The target is FAD assembly factor SdhE from Phyllobacteriaceae.

Target sequence: MQDNRATPMDDTNRRKQLIYRANHRGIKEMDIILGGFAERHVMGLDAESLDRFEAIMAEADRDLLSWFTGELPLPGHIDGPLFEAILADTLAARG

Starting nanobody, numbered sequentially along the chain: QVQLVESGGGLVQAGGSLRLSCAASGASISNILMTWFRQAPGKEREFVAAVLPGGVSTTYLPSVKGRFTISRDNAKNTVYLQMSSLKPEDTAVYYCGGLDISRSGFDGIFDYWGQGTQVTVSS

Predicted structure:
Amino acid sequence: MQDNRATPMDDTNRRKQLIYRANHRGIKEMDIILGGFAERHVMGLDAESLDRFEAIMAEADRDLLSWFTGELPLPGHIDGPLFEAILADTLAARG
Amino acid sequence: QVQLVESGGGLVQAGGSLRLSCAASGASISNILMTWFRQAPGKEREFVAAVLPGGVSTTYLPSVKGRFTISRDNAKNTVYLQMSSLKPEDTAVYYCGGLDISRSGFDGIFDYWGQGTQVTVSS
Repeated sequence: MQDNRATPMDDTNRRKQLIYRANHRGIKEMDIILGGFAERHVMGLDAESLDRFEAIMAEADRDLLSWFTGELPLPGHIDGPLFEAILADTLAARG
Repeated sequence: QVQLVESGGGLVQAGGSLRLSCAASGASISNILMTWFRQAPGKEREFVAAVLPGGVSTTYLPSVKGRFTISRDNAKNTVYLQMSSLKPEDTAVYYCGGLDISRSGFDGIFDYWGQGTQVTVSS
């Protein structure tokens, strides 16, 4: 059953589109990390956190991978607490 | 190849502190994502903390954030978990794990595991 009536239709459709986008990345690792997080959490995020998640998703897959692996430090414009939460969620799902 | 050995566990009263160590041998951990997991009797293994290869970025299970600190010393090839304000709910076997992301990515099981060290927190 699709819950299209819990919030304005634009909000619900946005969340579904974000989940779809998170699962259709250019690299398998990004599908696992971002897709997994989105599947588990996007419907429950508040509006501010949803905006921050969308901003993370707007970054290039190669940049995201370099940050998630620790190859490069996380740049200051990326929401550190949310980025860390996404990584923790991914590791917890694998453990 | 890489062997991990945990130490520092024991019996401690609620509110107390312990420092766990995870000594690695066989290869450098400097490029390995290092983690702590724990498993209490009758429960599934639970993620506790991770430190990325760069050594600065860390992430924690929400219920331990602010009480536990993960760190690494690449020169000693060792990872630590400093635990404070311990609660009976923290009682578990604590495992050190390692993930070589360049080899295994995020879609596999952790590459390396230790045998665990028991932490018991009495009320």

All structures and binding effects described here are computed predictions, and none has been measured.

## Trial 1: position 52

The edit is Leu52 to Ile in the binder's CDR2, where leucine rests against target Gly70 and Leu87. Predicted binding is essentially unchanged, and the starting design remains the running best. Isoleucine keeps Gly70 but loses Leu87. Elsewhere, binder Leu99 meets target Arg94, as do backbone hydrogen bonds from binder Gly105 and Gly108, so losses and gains may cancel.

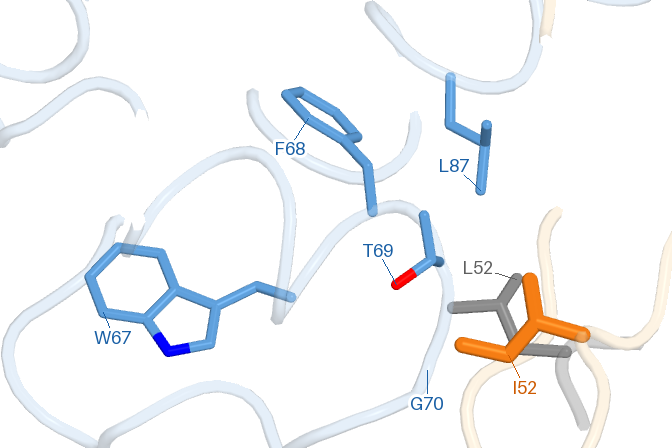
Leu52 to Ile, with the old side chain gray, the new one orange, and target residues including Gly70 and Leu87 blue. Throughout, dashed lines are the polar contacts of just the one model drawn; the text counts only contacts that most of the models share.

## Trial 2: positions 53 and 108

Pro53 to Ser in CDR2 is paired with Gly108 to Ser in CDR3. The proline grazes target Thr69 and Gly70, and the glycine grazes target Arg94. The result is a predicted loss, and neither edit is kept. The variant has no reliable placement on the target. Altered loop shape is a possible cause, but the two edits cannot be separated.

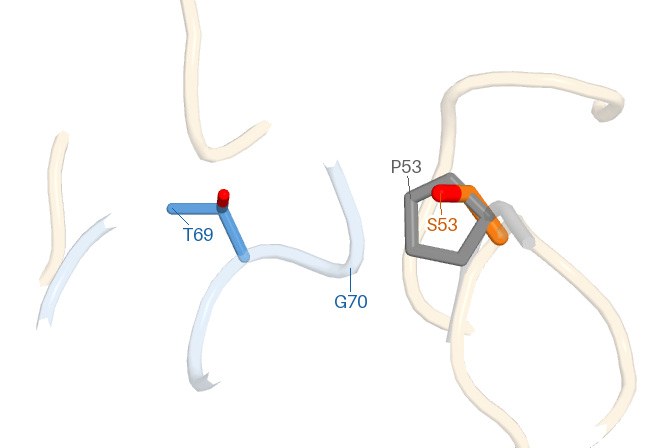
Pro53 to Ser beside target Thr69 and Gly70.

## Trial 3: position 57

Ser57 to Thr changes a CDR2 residue that has no consistent contact with the target. The predicted gain is large, and this variant becomes the running best. Threonine lightly contacts target Phe83 and Leu87, while binder Phe110 gains packing against target Arg94. The added methyl group may suit the hydrophobic patch, or branching may steady CDR2, though such light contacts hardly explain the size of the gain.

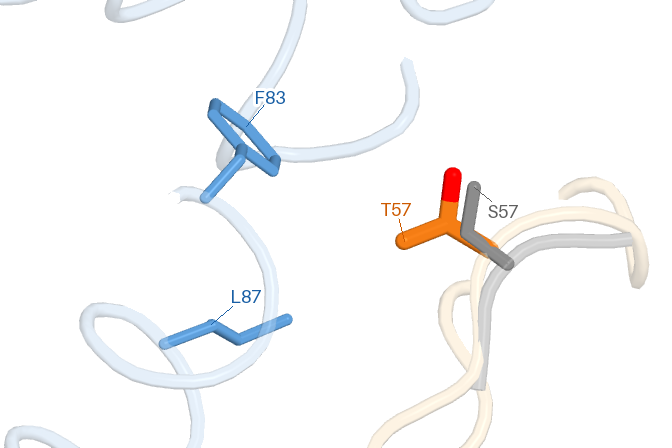
Ser57 to Thr with target Phe83 and Leu87.

## Trial 4: position 105

In CDR3, Gly105 to Asn adds a side chain where the binder only brushes target Glu29. The modelled interface deteriorates, so glycine stays. Asparagine lies against Glu29 and binder Leu52 reaches target Thr69, but binder Phe110 loses its packing on target Leu91. Making room for a side chain may shift the loop at the expense of a more useful contact.

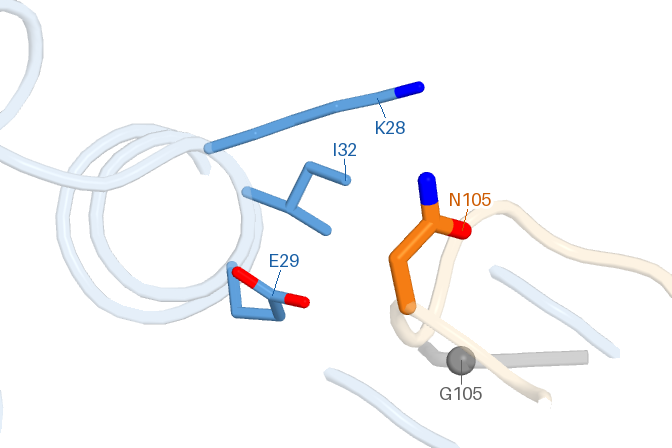
Gly105 to Asn near target Lys28, Glu29 and Ile32.

## Trial 5: position 57

Thr57 to Val replaces a hydroxyl with a methyl at the CDR2 position bordering target Phe83 and Leu87. Predicted binding is about the same, and the running best keeps threonine. Valine skims those residues and target Leu74, while the salt bridge from binder Lys65 to target Glu84 disappears. Threonine and valine both branch at the beta carbon, which suggests that shape matters more here than the hydroxyl.

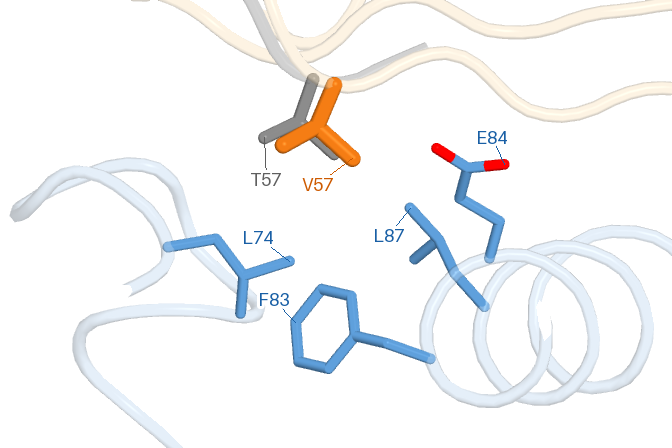
Thr57 to Val among target Leu74, Phe83, Glu84 and Leu87.

## Trial 6: position 106

The edit is Phe106 to Gln in CDR3. Phenylalanine sits among target Ile33, Phe68, Thr90 and Leu91, and its backbone hydrogen-bonds to target Glu29 and Arg94. Predicted binding is greatly reduced, and the edit is dropped. No dependable bound arrangement emerges. A flexible, polar amide is probably a poor substitute for an aromatic ring in this largely hydrophobic site.

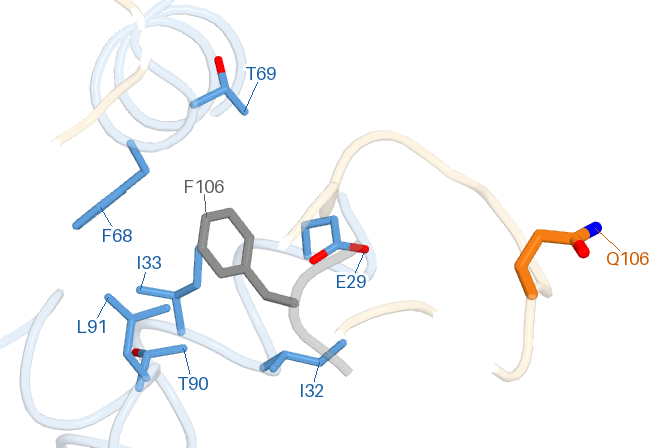
Phe106 to Gln, overlaid on the earlier design's pose, with target residues including Ile33, Phe68, Thr90 and Leu91.

## Trial 7: position 59

Thr59 to Asn alters a CDR2 residue that hydrogen-bonds to the backbone of target Glu84 and fits against Glu84, Leu87 and Ala88. The variant is far inferior by the score, and threonine stays. The binder cannot be placed with confidence. Asparagine can also form hydrogen bonds, so the likely requirement is threonine's particular geometry, with a hydroxyl and a methyl held close to the target helix.

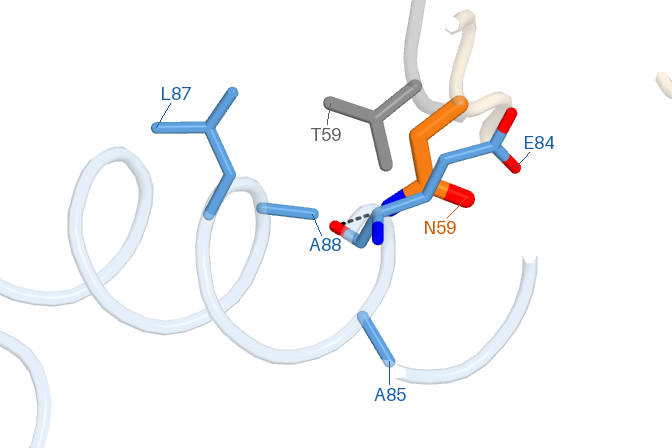
Thr59 to Asn beside target Glu84, Ala85, Leu87 and Ala88.

## Trial 8: positions 33 and 107

Leu33 to Phe in CDR1 comes with Asp107 to Gly in CDR3. The leucine contacts target Leu91. The aspartate rests on target Ile32 and forms a salt bridge with Lys28, but also lies near the like-charged Glu29. The modelled interface improves, and both edits enter the running best.

Phe33 spans target Thr69 and Leu91, while Gly107 only skirts target Glu29, Ile32 and Arg94. Binder Phe37 gains target Ala92, binder Phe106 trades Leu91 for Thr69, and binder Ile101 loses Thr69. The larger ring may fill space better, and removing the carboxylate may relieve repulsion, but neither edit can be credited alone.

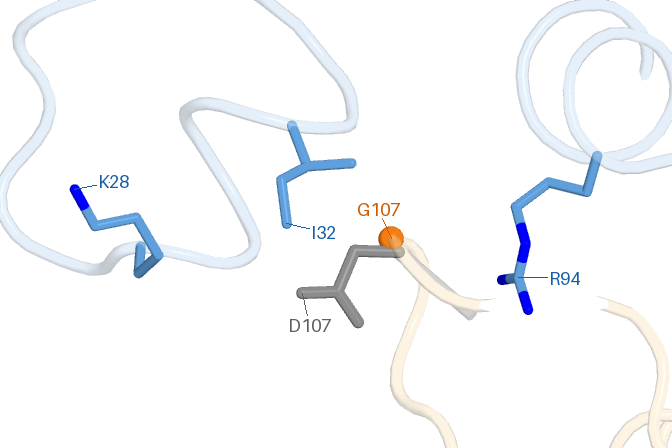
Asp107 to Gly with target Lys28, Ile32 and Arg94.

## Trial 9: positions 50 and 58

Ala50 to Leu and Thr58 to Tyr both enlarge CDR2 residues, which have marginal contact with target Leu91 and Glu84, respectively. A large predicted loss follows, and the running best stands. The variant's position on the target is uncertain. One or both larger side chains may crowd the face that meets the target helix.

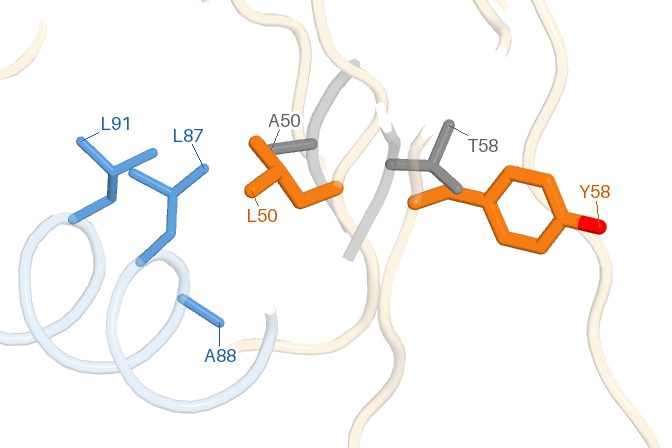
Ala50 to Leu and Thr58 to Tyr with target Leu87, Ala88 and Leu91.

## Trial 10: positions 59 and 108

This trial combines Thr59 to His in CDR2 with Gly108 to Asp in CDR3. Threonine bonds to the target's Glu84 backbone and lies against Leu87 and Ala88, while glycine just reaches target Arg94. Predicted binding is sharply reduced, and both edits are discarded. There is no trustworthy pose to inspect. Given the asparagine result, losing the close fit of Thr59 is a plausible cause, though the aspartate may contribute.

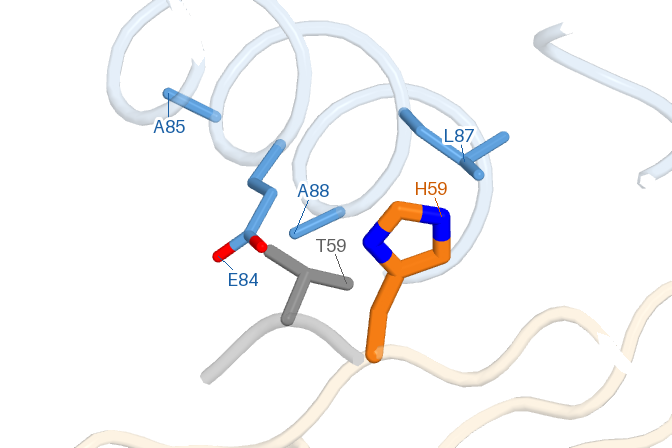
Thr59 to His near target Glu84, Ala85, Leu87 and Ala88.

## Trial 11: positions 53 and 101

Pro53 to His in CDR2 accompanies Ile101 to Glu in CDR3. Proline lies at the edge of target Thr69 and Gly70, and isoleucine now has no persistent target contact. The pair is far inferior by the score and is not carried forward. No convincing complex forms in the model. Losing proline's rigidity or putting a charge in a hydrophobic position could disturb the loops, but the contacts do not settle the cause.

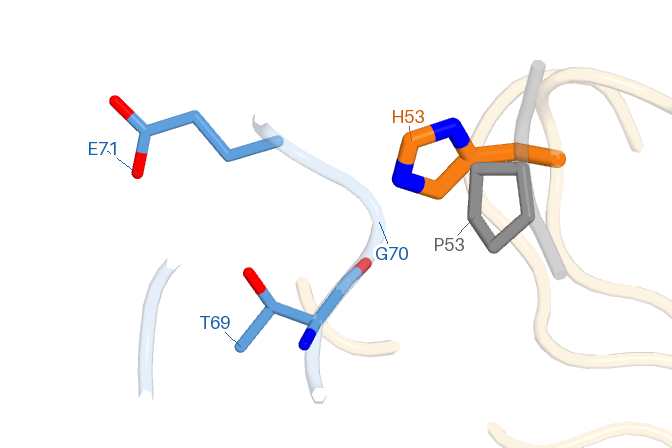
Pro53 to His, superimposed on the earlier design's pose, with target Thr69, Gly70 and Glu71.

## Trial 12: position 110

Phe110 to Leu shrinks a CDR3 side chain that lies against Arg94 and Gly95 at the end of the target chain. Predicted binding is reduced, so phenylalanine is retained. Leucine still contacts Arg94 and adds a backbone-to-backbone hydrogen bond with it, but no longer packs against Gly95. The broad ring appears to be worth more than the added bond.

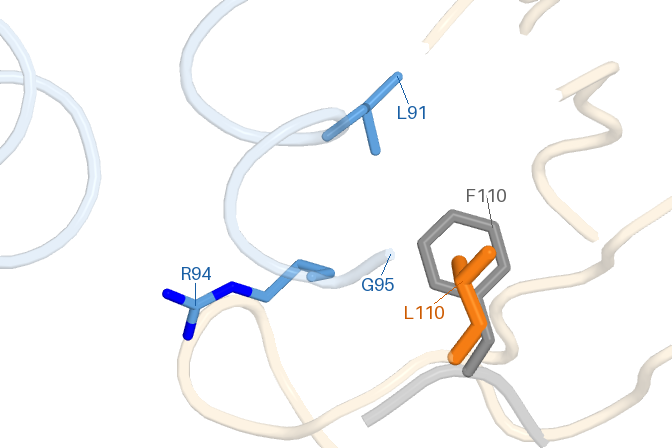
Phe110 to Leu with target Leu91, Arg94 and Gly95.

## Trial 13: position 108

Gly108 to Asp now comes alone, at the CDR3 position in glancing contact with target Arg94. It gives a predicted loss and is set aside. Aspartate makes the same faint contact and forms no salt bridge, despite the opposite charges. The contacts do not explain the loss, though the loop may need glycine's backbone freedom. The larger loss in trial 10 suggests that His59 carries its own cost.

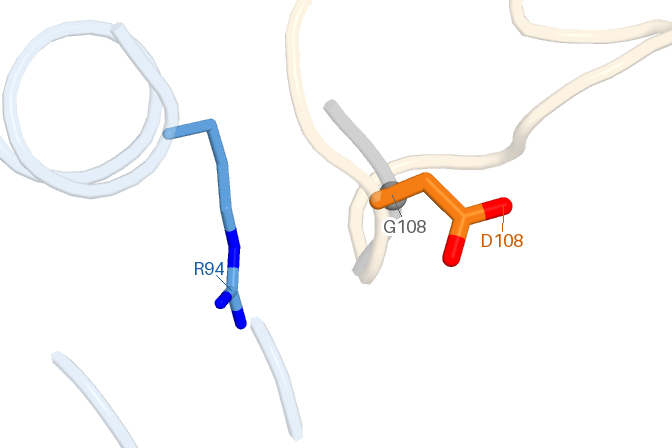
Gly108 to Asp beside target Arg94.

## Trial 14: position 105

Gly105 to Leu puts a hydrophobic side chain where CDR3 lightly meets target Glu29. The modelled interface deteriorates, and the running best keeps glycine. Leucine presses against Glu29, but binder Phe106 loses its backbone hydrogen bond to that residue, and binder Phe37 loses target Ala92. As with asparagine, a local contact comes with losses elsewhere, suggesting that added bulk displaces the loop whatever its polarity.

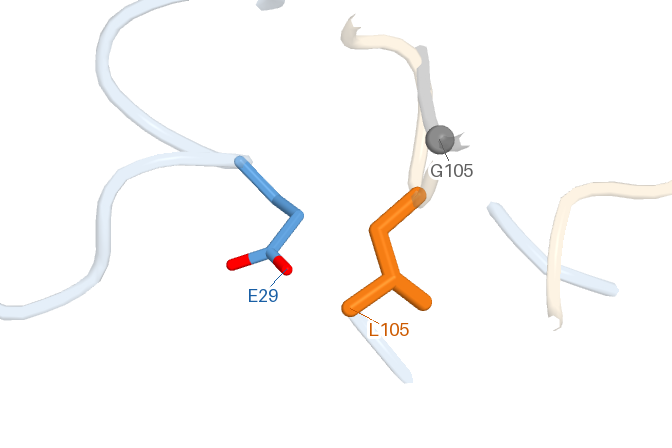
Gly105 to Leu next to target Glu29.

## Trial 15: position 59

Thr59 to Tyr places an aromatic ring at the CDR2 position that bonds to the target's Glu84 backbone and contacts Leu87 and Ala88. The predicted loss is large, and threonine stays. The model finds no secure docking arrangement. Tyrosine has a hydroxyl but holds it much farther from the backbone. Together with asparagine and histidine, it points to a site that suits a short, branched residue.

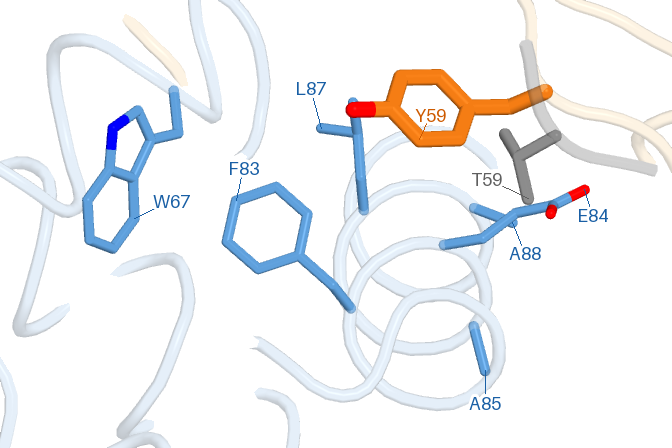
Thr59 to Tyr with target residues including Trp67, Glu84, Leu87 and Ala88.

## Trial 16: position 109

Ile109 to Gly removes a CDR3 side chain at a position with only slight contact to target Arg94. Predicted binding is improved, and the edit joins the running best. Glycine keeps the same slight contact, so the contacts offer no explanation. Greater backbone freedom or less bulk may let the loop settle more easily around binder Phe106 and Phe110.

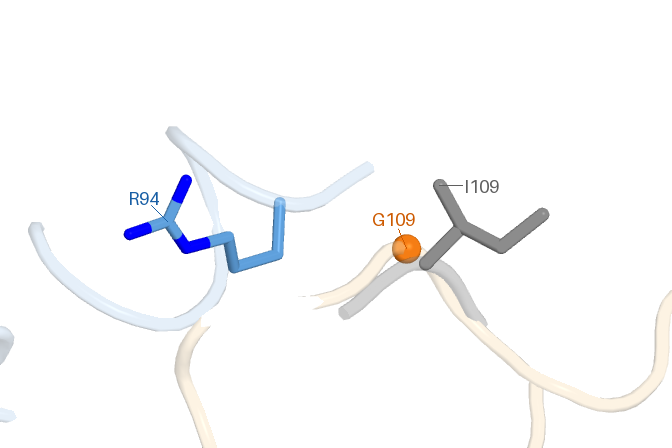
Ile109 to Gly near target Arg94.

## Trial 17: position 110

The edit is Phe110 to Asp in CDR3, where the ring now covers target Leu91, Arg94 and Gly95. The modelled interface deteriorates severely, and the edit is rejected. Aspartate retains only a faint contact with Arg94. In the binder's framework, Arg45 loses its hydrogen bond to the Gly95 backbone, and Trp113 loses its packing there. Alongside the milder loss with leucine, this suggests that hydrophobic bulk at this position helps hold the target's chain end against the framework.

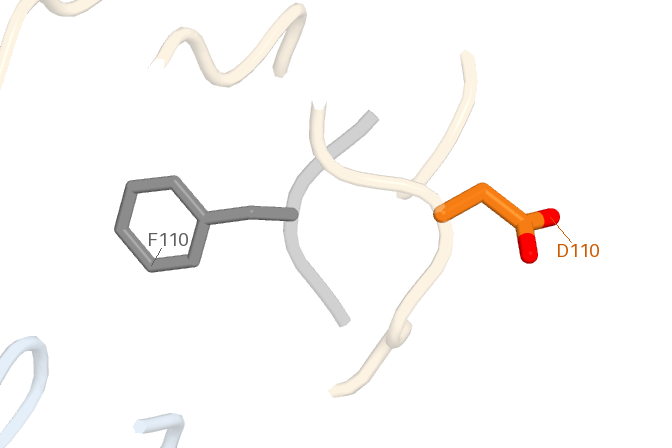
Phe110 to Asp, with the old binder overlaid on the new pose and no target residue close enough to draw.

## Trial 18: position 102

Ser102 to Ala removes a hydroxyl from a CDR3 residue that makes no regular contact with the target. Predicted binding is effectively unchanged, and serine remains in the running best. Alanine does not engage the target either, so the hydroxyl probably contributes little to the interface.

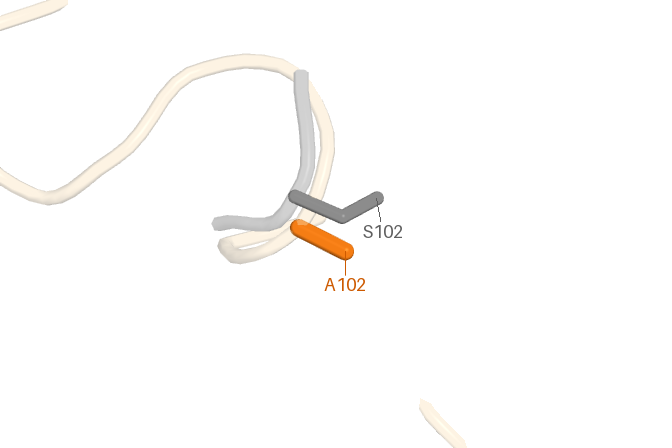
Ser102 to Ala, with no target residue near enough to show.

## Trial 19: positions 52 and 106

Leu52 to Tyr in CDR2 is combined with Phe106 to Asn in CDR3. Leucine contacts target Gly70 and Leu87. Phenylalanine lies against target Glu29, Ile33, Thr69 and Thr90, with backbone hydrogen bonds to Glu29 and Arg94. The variant is far inferior by the score, and neither edit is kept. Its binding geometry is unresolved. The result resembles that of Phe106 to Gln, so losing the ring may be enough, although crowding by tyrosine could add to it.

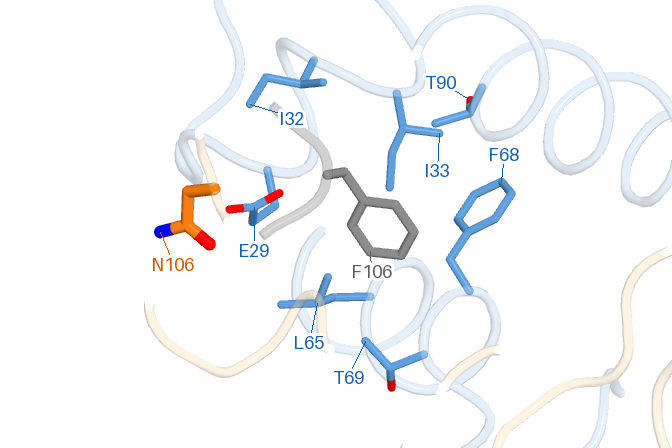
Phe106 to Asn, placed on the earlier design's pose, with target residues including Glu29, Ile33, Thr69 and Thr90.

## The best design and what the predictions favor

The best design is the variant from trial 16, which carries Leu33 to Phe, Ser57 to Thr, Asp107 to Gly and Ile109 to Gly. Its predicted binding is greatly improved over the start, and its interface is modelled with confidence.

Final sequence: QVQLVESGGGLVQAGGSLRLSCAASGASISNIFMTWFRQAPGKEREFVAAVLPGGVTTTYLPSVKGRFTISRDNAKNTVYLQMSSLKPEDTAVYYCGGLDISRSGFGGGFDYWGQGTQVTVSS

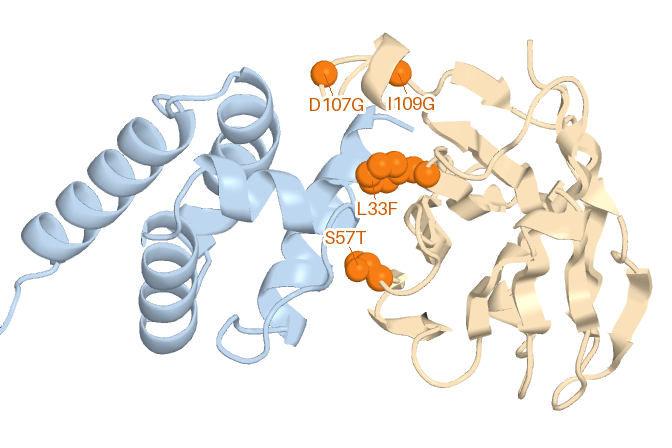
The final complex, with the target pale blue, the binder pale orange, and side chains that differ from the start as orange spheres.

The predictions favor a largely hydrophobic binder face over target Leu87, Ala88, Leu91 and Ala92, extending to Ile33, Thr69 and the chain end. The clearest preferences in the binder are a compact threonine at 59, bonded to the target's Glu84 backbone, an aromatic ring at 106 between the target helices, and another at 110 against target Leu91, Arg94 and Gly95. Binder Phe33 and Leu52 add packing. Framework Phe37, Arg45, Phe47, Lys65 and Trp113 complete the modelled interface, though no trial edits them.

At binder position 57, a small beta-branched residue is favored, with threonine and valine about equal. Position 52 tolerates isoleucine, and 102 tolerates alanine. Glycine is preferred over the alternatives tried at 105, 108 and 109, while Phe33 and Gly107 are supported only as a pair.

The predictions disfavor larger residues at binder position 59, polar replacements for the rings at 106 and 110, and added bulk at 105. Aspartate at 108 or 110 reduces predicted binding despite the nearby target Arg94. The paired enlargement of 50 and 58 and both pairs that replace Pro53 are also disfavored, although the cost of each of those edits alone is unknown.